# Designing a nanobody against a bacterial oxidoreductase

The target is a bacterial FAD/NAD-binding family oxidoreductase, or possibly one domain of it: MGSKGSEKTWKILKIEPENHDTTSLYLEGYDERLANRRAGQWASIRVLLDDEWSEPHPFTISCAPEDEILRFTIKKAGVFTSSIPELKLGTPVRVEGPFGVFCRDIEKRQEIAMIAGGVGITPFLSVLRYFSNIRAKNRMTLFWANKTIEDVFATDELKEMTKELKLSVVHTISREKDVEKYFQAEYPNVLYVPGYVTREVLEKHLDFPRTSFYVCGPPRMQESTLKELEAYGVDPESVERENFSYQGSR

The starting nanobody, numbered sequentially rather than by an antibody scheme: EVQLLESGGGLVQPGGSLRLSCAASGFTFSSYVMSWVRQAPGKGPEWVSGILDSPGVTYYADSVKGRFTISRDNSKNTLYLQMNSLRAEDTAVYYCARVRGLRIRRADGFDYRGQGTLVTVSS

Predicted starting complex, target first:
Amino acid sequence: MGSKGSEKTWKILKIEPENHDTTSLYLEGYDERLANRRAGQWASIRVLLDDEWSEPHPFTISCAPEDEILRFTIKKAGVFTSSIPELKLGTPVRVEGPFGVFCRDIEKRQEIAMIAGGVGITPFLSVLRYFSNIRAKNRMTLFWANKTIEDVFATDELKEMTKELKLSVVHTISREKDVEKYFQAEYPNVLYVPGYVTREVLEKHLDFPRTSFYVCGPPRMQESTLKELEAYGVDPESVERENFSYQGSR
Amino acid sequence: EVQLLESGGGLVQPGGSLRLSCAASGFTFSSYVMSWVRQAPGKGPEWVSGILDSPGVTYYADSVKGRFTISRDNSKNTLYLQMNSLRAEDTAVYYCARVRGLRIRRADGFDYRGQGTLVTVSS
Repeated sequence: MGSKGSEKTWKILKIEPENHDTTSLYLEGYDERLANRRAGQWASIRVLLDDEWSEPHPFTISCAPEDEILRFTIKKAGVFTSSIPELKLGTPVRVEGPFGVFCRDIEKRQEIAMIAGGVGITPFLSVLRYFSNIRAKNRMTLFWANKTIEDVFATDELKEMTKELKLSVVHTISREKDVEKYFQAEYPNVLYVPGYVTREVLEKHLDFPRTSFYVCGPPRMQESTLKELEAYGVDPESVERENFSYQGSR
Repeated sequence: EVQLLESGGGLVQPGGSLRLSCAASGFTFSSYVMSWVRQAPGKGPEWVSGILDSPGVTYYADSVKGRFTISRDNSKNTLYLQMNSLRAEDTAVYYCARVRGLRIRRADGFDYRGQGTLVTVSS
């Protein structure tokens, strides 16, 4: 996907740390194509650094499609993404998009399982905010795999959405054992489980014969998740996946 | 429970000034984008102004730009609208609104609003 389409110039309005290595970038501007985007889509961005435009880097648009300010939630993974927290307000950013087909027609699925690894949650944040805006009645479960509780972000956003939607959030924390201490009775549909997203975890929270599956995260997480789903009887070809490297360089 | 309580409306002559306040409670005020929406008698709602959850980034409808100033004091959970050089067409009920997500320039882009405060500009 080249840059033959018109790239529009946006500017940085806000830079918000989400956790120890993940930052949300908020952009002001307008582009009719981006205004007509779907939840779960991504865009290519270039940042003006030292009077030179960076190479293009793809990131999921993590805000709702109805939002007028764009949000990109970016994990440090290389030289470019490590520079994001140090950018200045007002810095020019070129945005090309929207791109992607992940989560196309997701609102038409009655039972939805979203399985995210790390920053792979970002298309699902967009989908969930969209569903909240339209007051969706779909039954949804978000499984979010992280190594430690310090990796988790968007906590208040997700907790609030479990009150607005038929949504359960299941955090799997692979490098901690006593994760049940993070549970809060005020949010009974936000759960913490030690380990990985296993067949047993999926089985406890889903009715597999009627569930549509969406997976986004690092390649090894996707491979292991597909094996767990296949072992339970889910056709791996029926699972929608986002295969792009959404964290760019390195 | 989310509550937004507007105050400061009243009768004022053309060219005059008013300052509206909105006391917020029941949510983390500093985490939300806020706006003012107005509705003139017999008219539909009209977005007036918006402010990001960080101070200093503000937006105005063309009809009020240069005359109105939105501000917030996150330590007091209060949103403000300073209205100067008021005109008859500014007559409306003014509502404080909590913006849903980042739909800051929309008259319907909120999940909560207050009961409103009436501003009447008449000689």

All structures and outcomes here are computational predictions, and none has been tested in the laboratory.

## CDR3 and the target loop at E66 to I69

The first candidate carries the swap L102K in CDR3. In the starting design, our initial reference, L102 rests against target Y26, D67 and I69, with backbone hydrogen bonds to D67 and E68. Predicted affinity is much lower, and no reliable binding pose emerges. A likely reason is that the tyrosine ring and isoleucine side chain suit a nonpolar partner, while lysine's charge is costly to bury, even with acidic residues nearby.

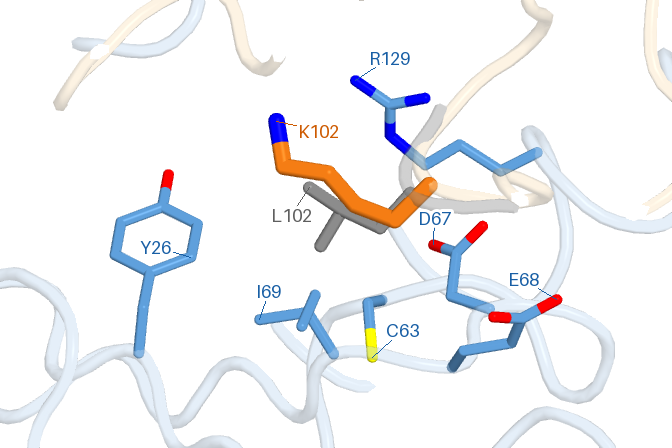
L102K near target Y26, D67, E68 and I69, with the old side chain in gray, the new one in orange and target residues in blue. Here and below, any dashes link polar atoms that lie close in one sampled model; some don't hold up in repeat predictions, and the text doesn't count them.

The next candidate combines R100Q and L102V. In the reference, R100 of CDR3 hydrogen-bonds to target S132, lies against N133 and forms a salt bridge with E164, while L102 covers target Y26 and I69. The pair is predicted to be very harmful, and the complex cannot be modelled with confidence. Glutamine lacks the charge for a salt bridge, and valine may be too short to replace leucine, but either swap could be responsible.

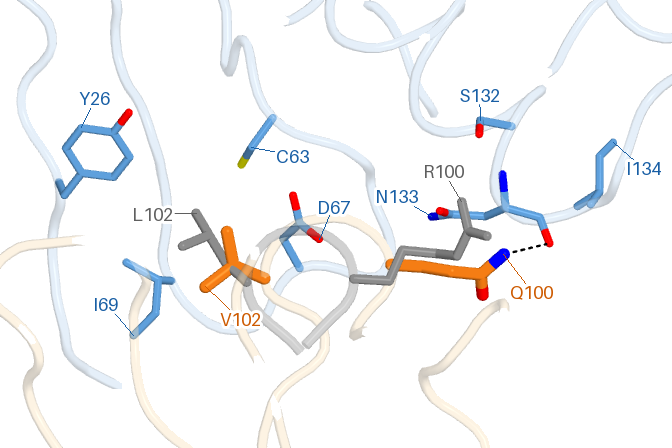
L102V and R100Q, with target Y26, D67, I69, S132 and N133.

Now V57M is paired with L102N. V57, in CDR2, only grazes target L13, whereas L102 sits closely against target Y26, D67 and I69. This combination is computed to be strongly unfavorable, leaving the nanobody's placement uncertain. Asparagine is close to leucine in size but polar, so it probably matches that surface poorly, although methionine may share the blame.

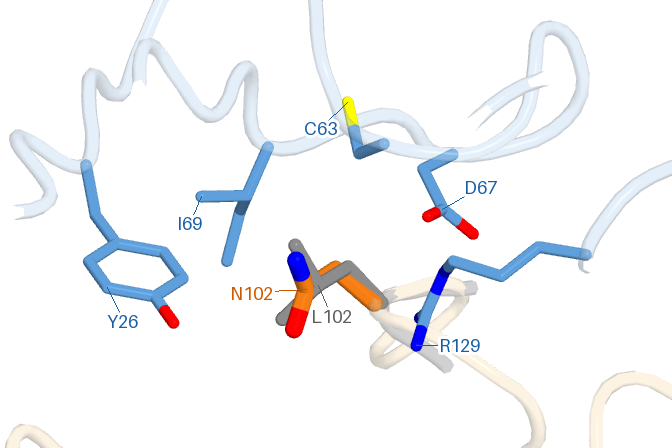
L102N among target Y26, C63, D67, I69 and R129.

Another candidate makes the swaps V57F and R103H, replacing the valine near target L13 and a CDR3 arginine that leans on target E66. Together they are predicted to diminish binding sharply. There is no dependable pose to inspect. Histidine is shorter than arginine and mostly uncharged, which may suit the acidic loop less well, or phenylalanine may crowd its surroundings.

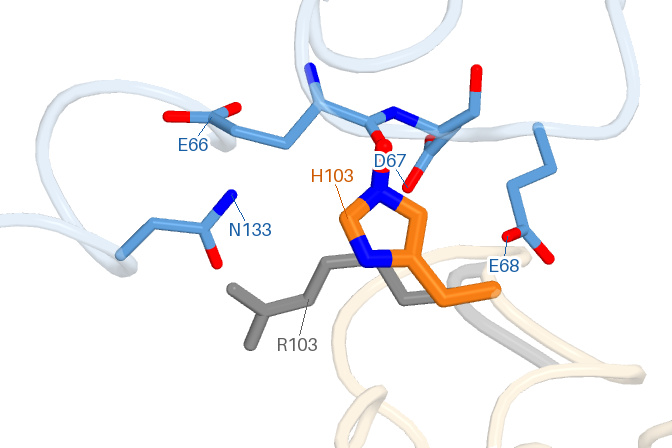
R103H beside target E66, D67, E68 and N133.

The single swap I104S changes a CDR3 residue that makes only glancing contact with target E68 and I69. It is predicted to be highly deleterious, with no convincing complex, so the starting design remains the reference. Such light contacts do not explain so large a loss. Perhaps the bulky nonpolar side chain helps hold CDR3 in shape.

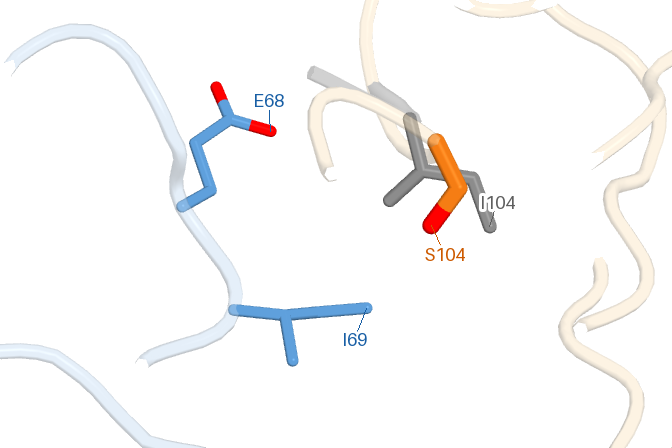
I104S next to target E68 and I69.

## Around target E160 and E164

Y32K alters a CDR1 tyrosine that has no persistent contact with the target. Predicted affinity is higher, and this candidate becomes the reference. K32 forms a salt bridge with E160, on a target helix. The gain probably comes from giving an otherwise unengaged position a long, positive side chain that can reach a nearby carboxylate.

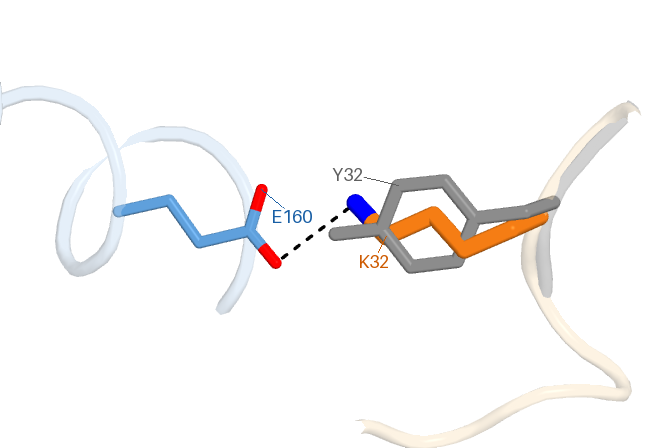
Y32K with target E160.

With K32 carried forward, the next swap is R100N. Here the arginine hydrogen-bonds to target S132 and pairs with target E164. The swap is computed to be unfavorable, and the reference stands. N100 makes a hydrogen bond to target N133 but loses both earlier interactions. One neutral hydrogen bond is apparently too little compensation for leaving E164 without its positive partner.

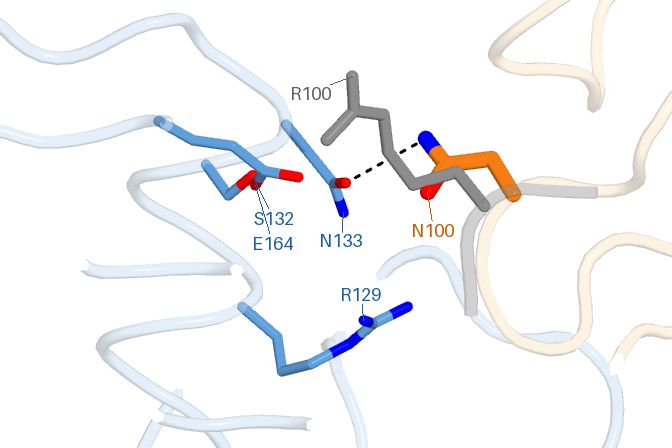
R100N amid target R129, S132, N133 and E164.

## Polar side chains in CDR2 and CDR3

S54D replaces a CDR2 serine that just brushes target K14. Predicted affinity is lower. The aspartate also just brushes K14 and forms no salt bridge, so the contacts offer no clear explanation. Placing opposite charges near each other does not guarantee that they pair.

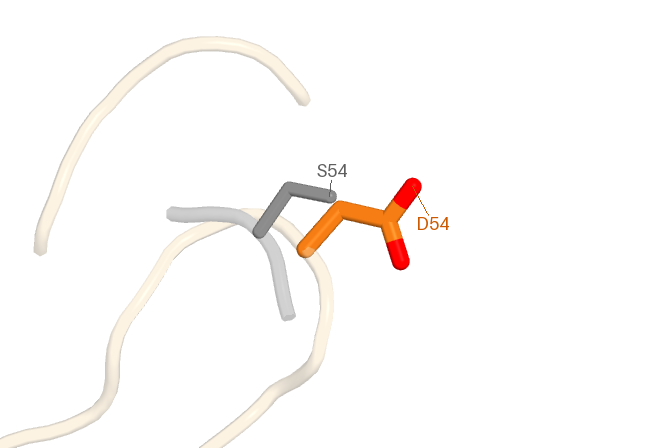
S54D, with no target residue close enough to be drawn.

The following candidate joins R100V with R103F. The first arginine engages target S132 and E164, and the second lies along target E66. Replacing both is predicted to be severely harmful, and no trustworthy pose is found. Removing two positive charges that face acidic residues is a plausible cause, though their separate contributions are unknown.

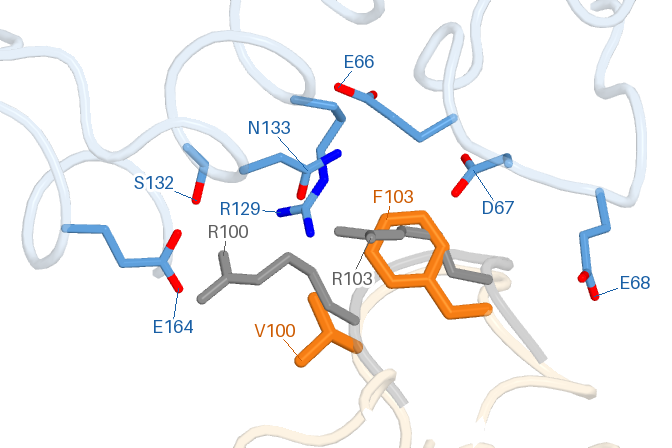
R103F and R100V, with target E66, D67, E68, S132, N133 and E164.

Back in CDR2, D53T replaces an aspartate that forms a salt bridge with target K14. The swap is predicted to diminish binding greatly, and the nanobody no longer has a well-defined position. Threonine presumably gives up the charge pair while being too small to make other contacts in exchange.

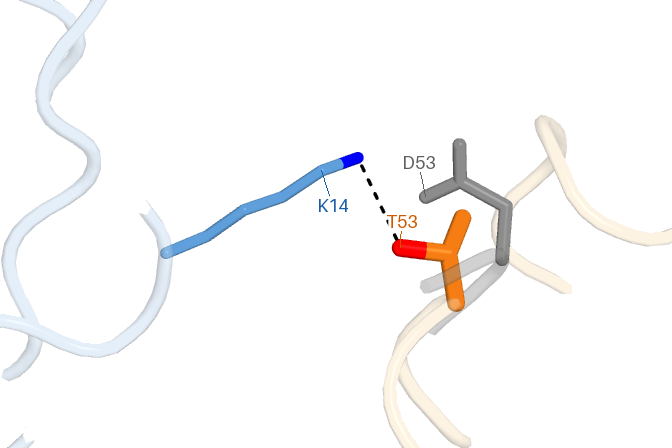
D53T beside target K14.

## The two ends of CDR3

The next candidate combines R100N with D111R. In the reference, R100 bonds to target S132 and E164, while binder D111 sits near the likewise negative E164. The pair is predicted to boost binding greatly, and both swaps join Y32K in the new reference.

R111 forms a salt bridge with target E164, hydrogen-bonds to the side chain and backbone of S132, and lies against E164 and R135, despite the latter's positive charge. N100 now only skims target D67 and N133. Elsewhere, binder L52 gains contact with target I69, and binder R98 gains a salt bridge with target E160.

Because R100N alone is computed to be unfavorable on the same background, the gain can be assigned to D111R. Reversing this charge probably turns a repulsion into an attraction while taking over R100's former role. Whether N100 is itself useful beside R111 is untested.

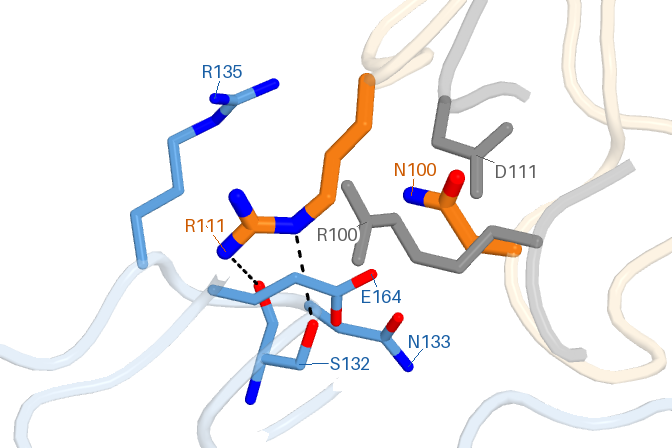
D111R and R100N, with target S132, N133, R135 and E164.

## The middle of CDR3

Against this reference, a candidate carries I104S and R106I. I104 now nestles against target I69, and R106 has only marginal contact with target E66. Predicted affinity is far lower, with no credible bound arrangement. The earlier result for I104S suggests that serine could be enough to cause this, but the effect of R106I is unresolved.

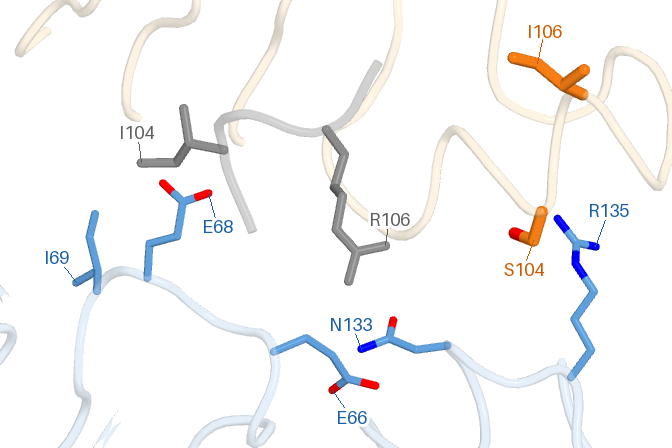
I104S and R106I laid onto the earlier design's pose, with target E66, E68, I69, N133 and R135.

I104N changes only the isoleucine that meets target I69. This is predicted to be strongly deleterious, and again the pose is uncertain. The results for serine and asparagine together suggest that this position needs nonpolar bulk, whether to cover I69, to support the loop or both.

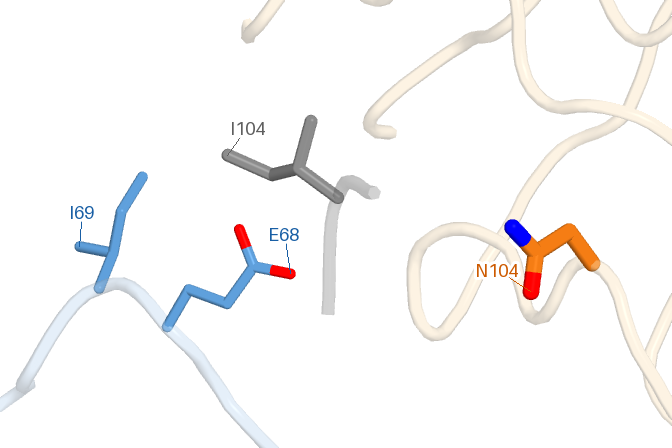
I104N laid onto the earlier design's pose, near target E68 and I69.

## The target strand at K14

D53W puts a tryptophan in place of the aspartate paired with target K14. The swap is predicted to be neutral, and the reference keeps D53. W53 lies against target K14 and Y26 and hydrogen-bonds to E16, which plausibly offsets the lost salt bridge. Compared with D53T, tried on an earlier reference, this suggests that the charge is dispensable when other contacts replace it.

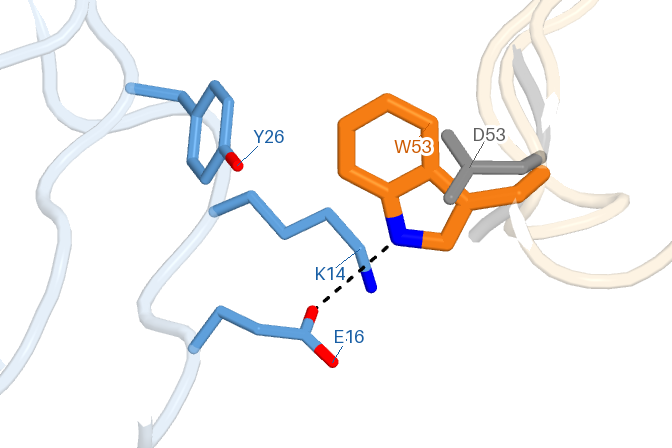
D53W with target K14, E16 and Y26.

## The interface as a whole

The best design carries Y32K, R100N and D111R. Its interface is modelled with confidence, and its predicted affinity is much higher than that of the starting nanobody.

Its sequence is: EVQLLESGGGLVQPGGSLRLSCAASGFTFSSKVMSWVRQAPGKGPEWVSGILDSPGVTYYADSVKGRFTISRDNSKNTLYLQMNSLRAEDTAVYYCARVNGLRIRRADGFRYRGQGTLVTVSS

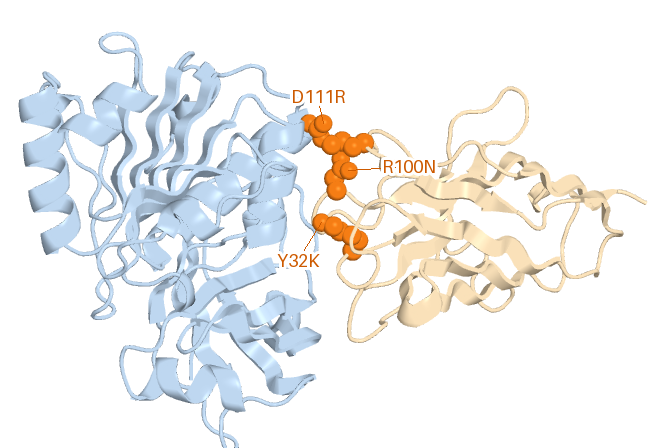
The final complex, with the target in pale blue, the binder in pale orange and the side chains changed by Y32K, R100N and D111R as orange spheres.

The predictions favor a binder that combines nonpolar contact around target Y26 and I69 with positive charges aimed at the acidic residues. Leucine at binder position 102 and isoleucine at 104 provide that contact, supported by L52 and V57 against target L13. Binder residues 102, 103 and 105 also make backbone hydrogen bonds with the target loop, and the arginines at 103 and 105 lie against its E66 and E68.

On the helical side, the predictions favor lysine at 32, which joins binder R98 at target E160, and arginine at 111, which engages target S132 and E164. With R111 present, position 100 tolerates asparagine. Position 53 accepts either an aspartate that pairs with target K14 or a tryptophan that covers it.

The predictions argue against lysine at 102, small polar residues at 104, threonine at 53 and aspartate at 54 or 111, and against leaving target E164 without a positive partner. Valine or asparagine at 102 and replacements for R103 also look risky, though they appear only alongside other swaps.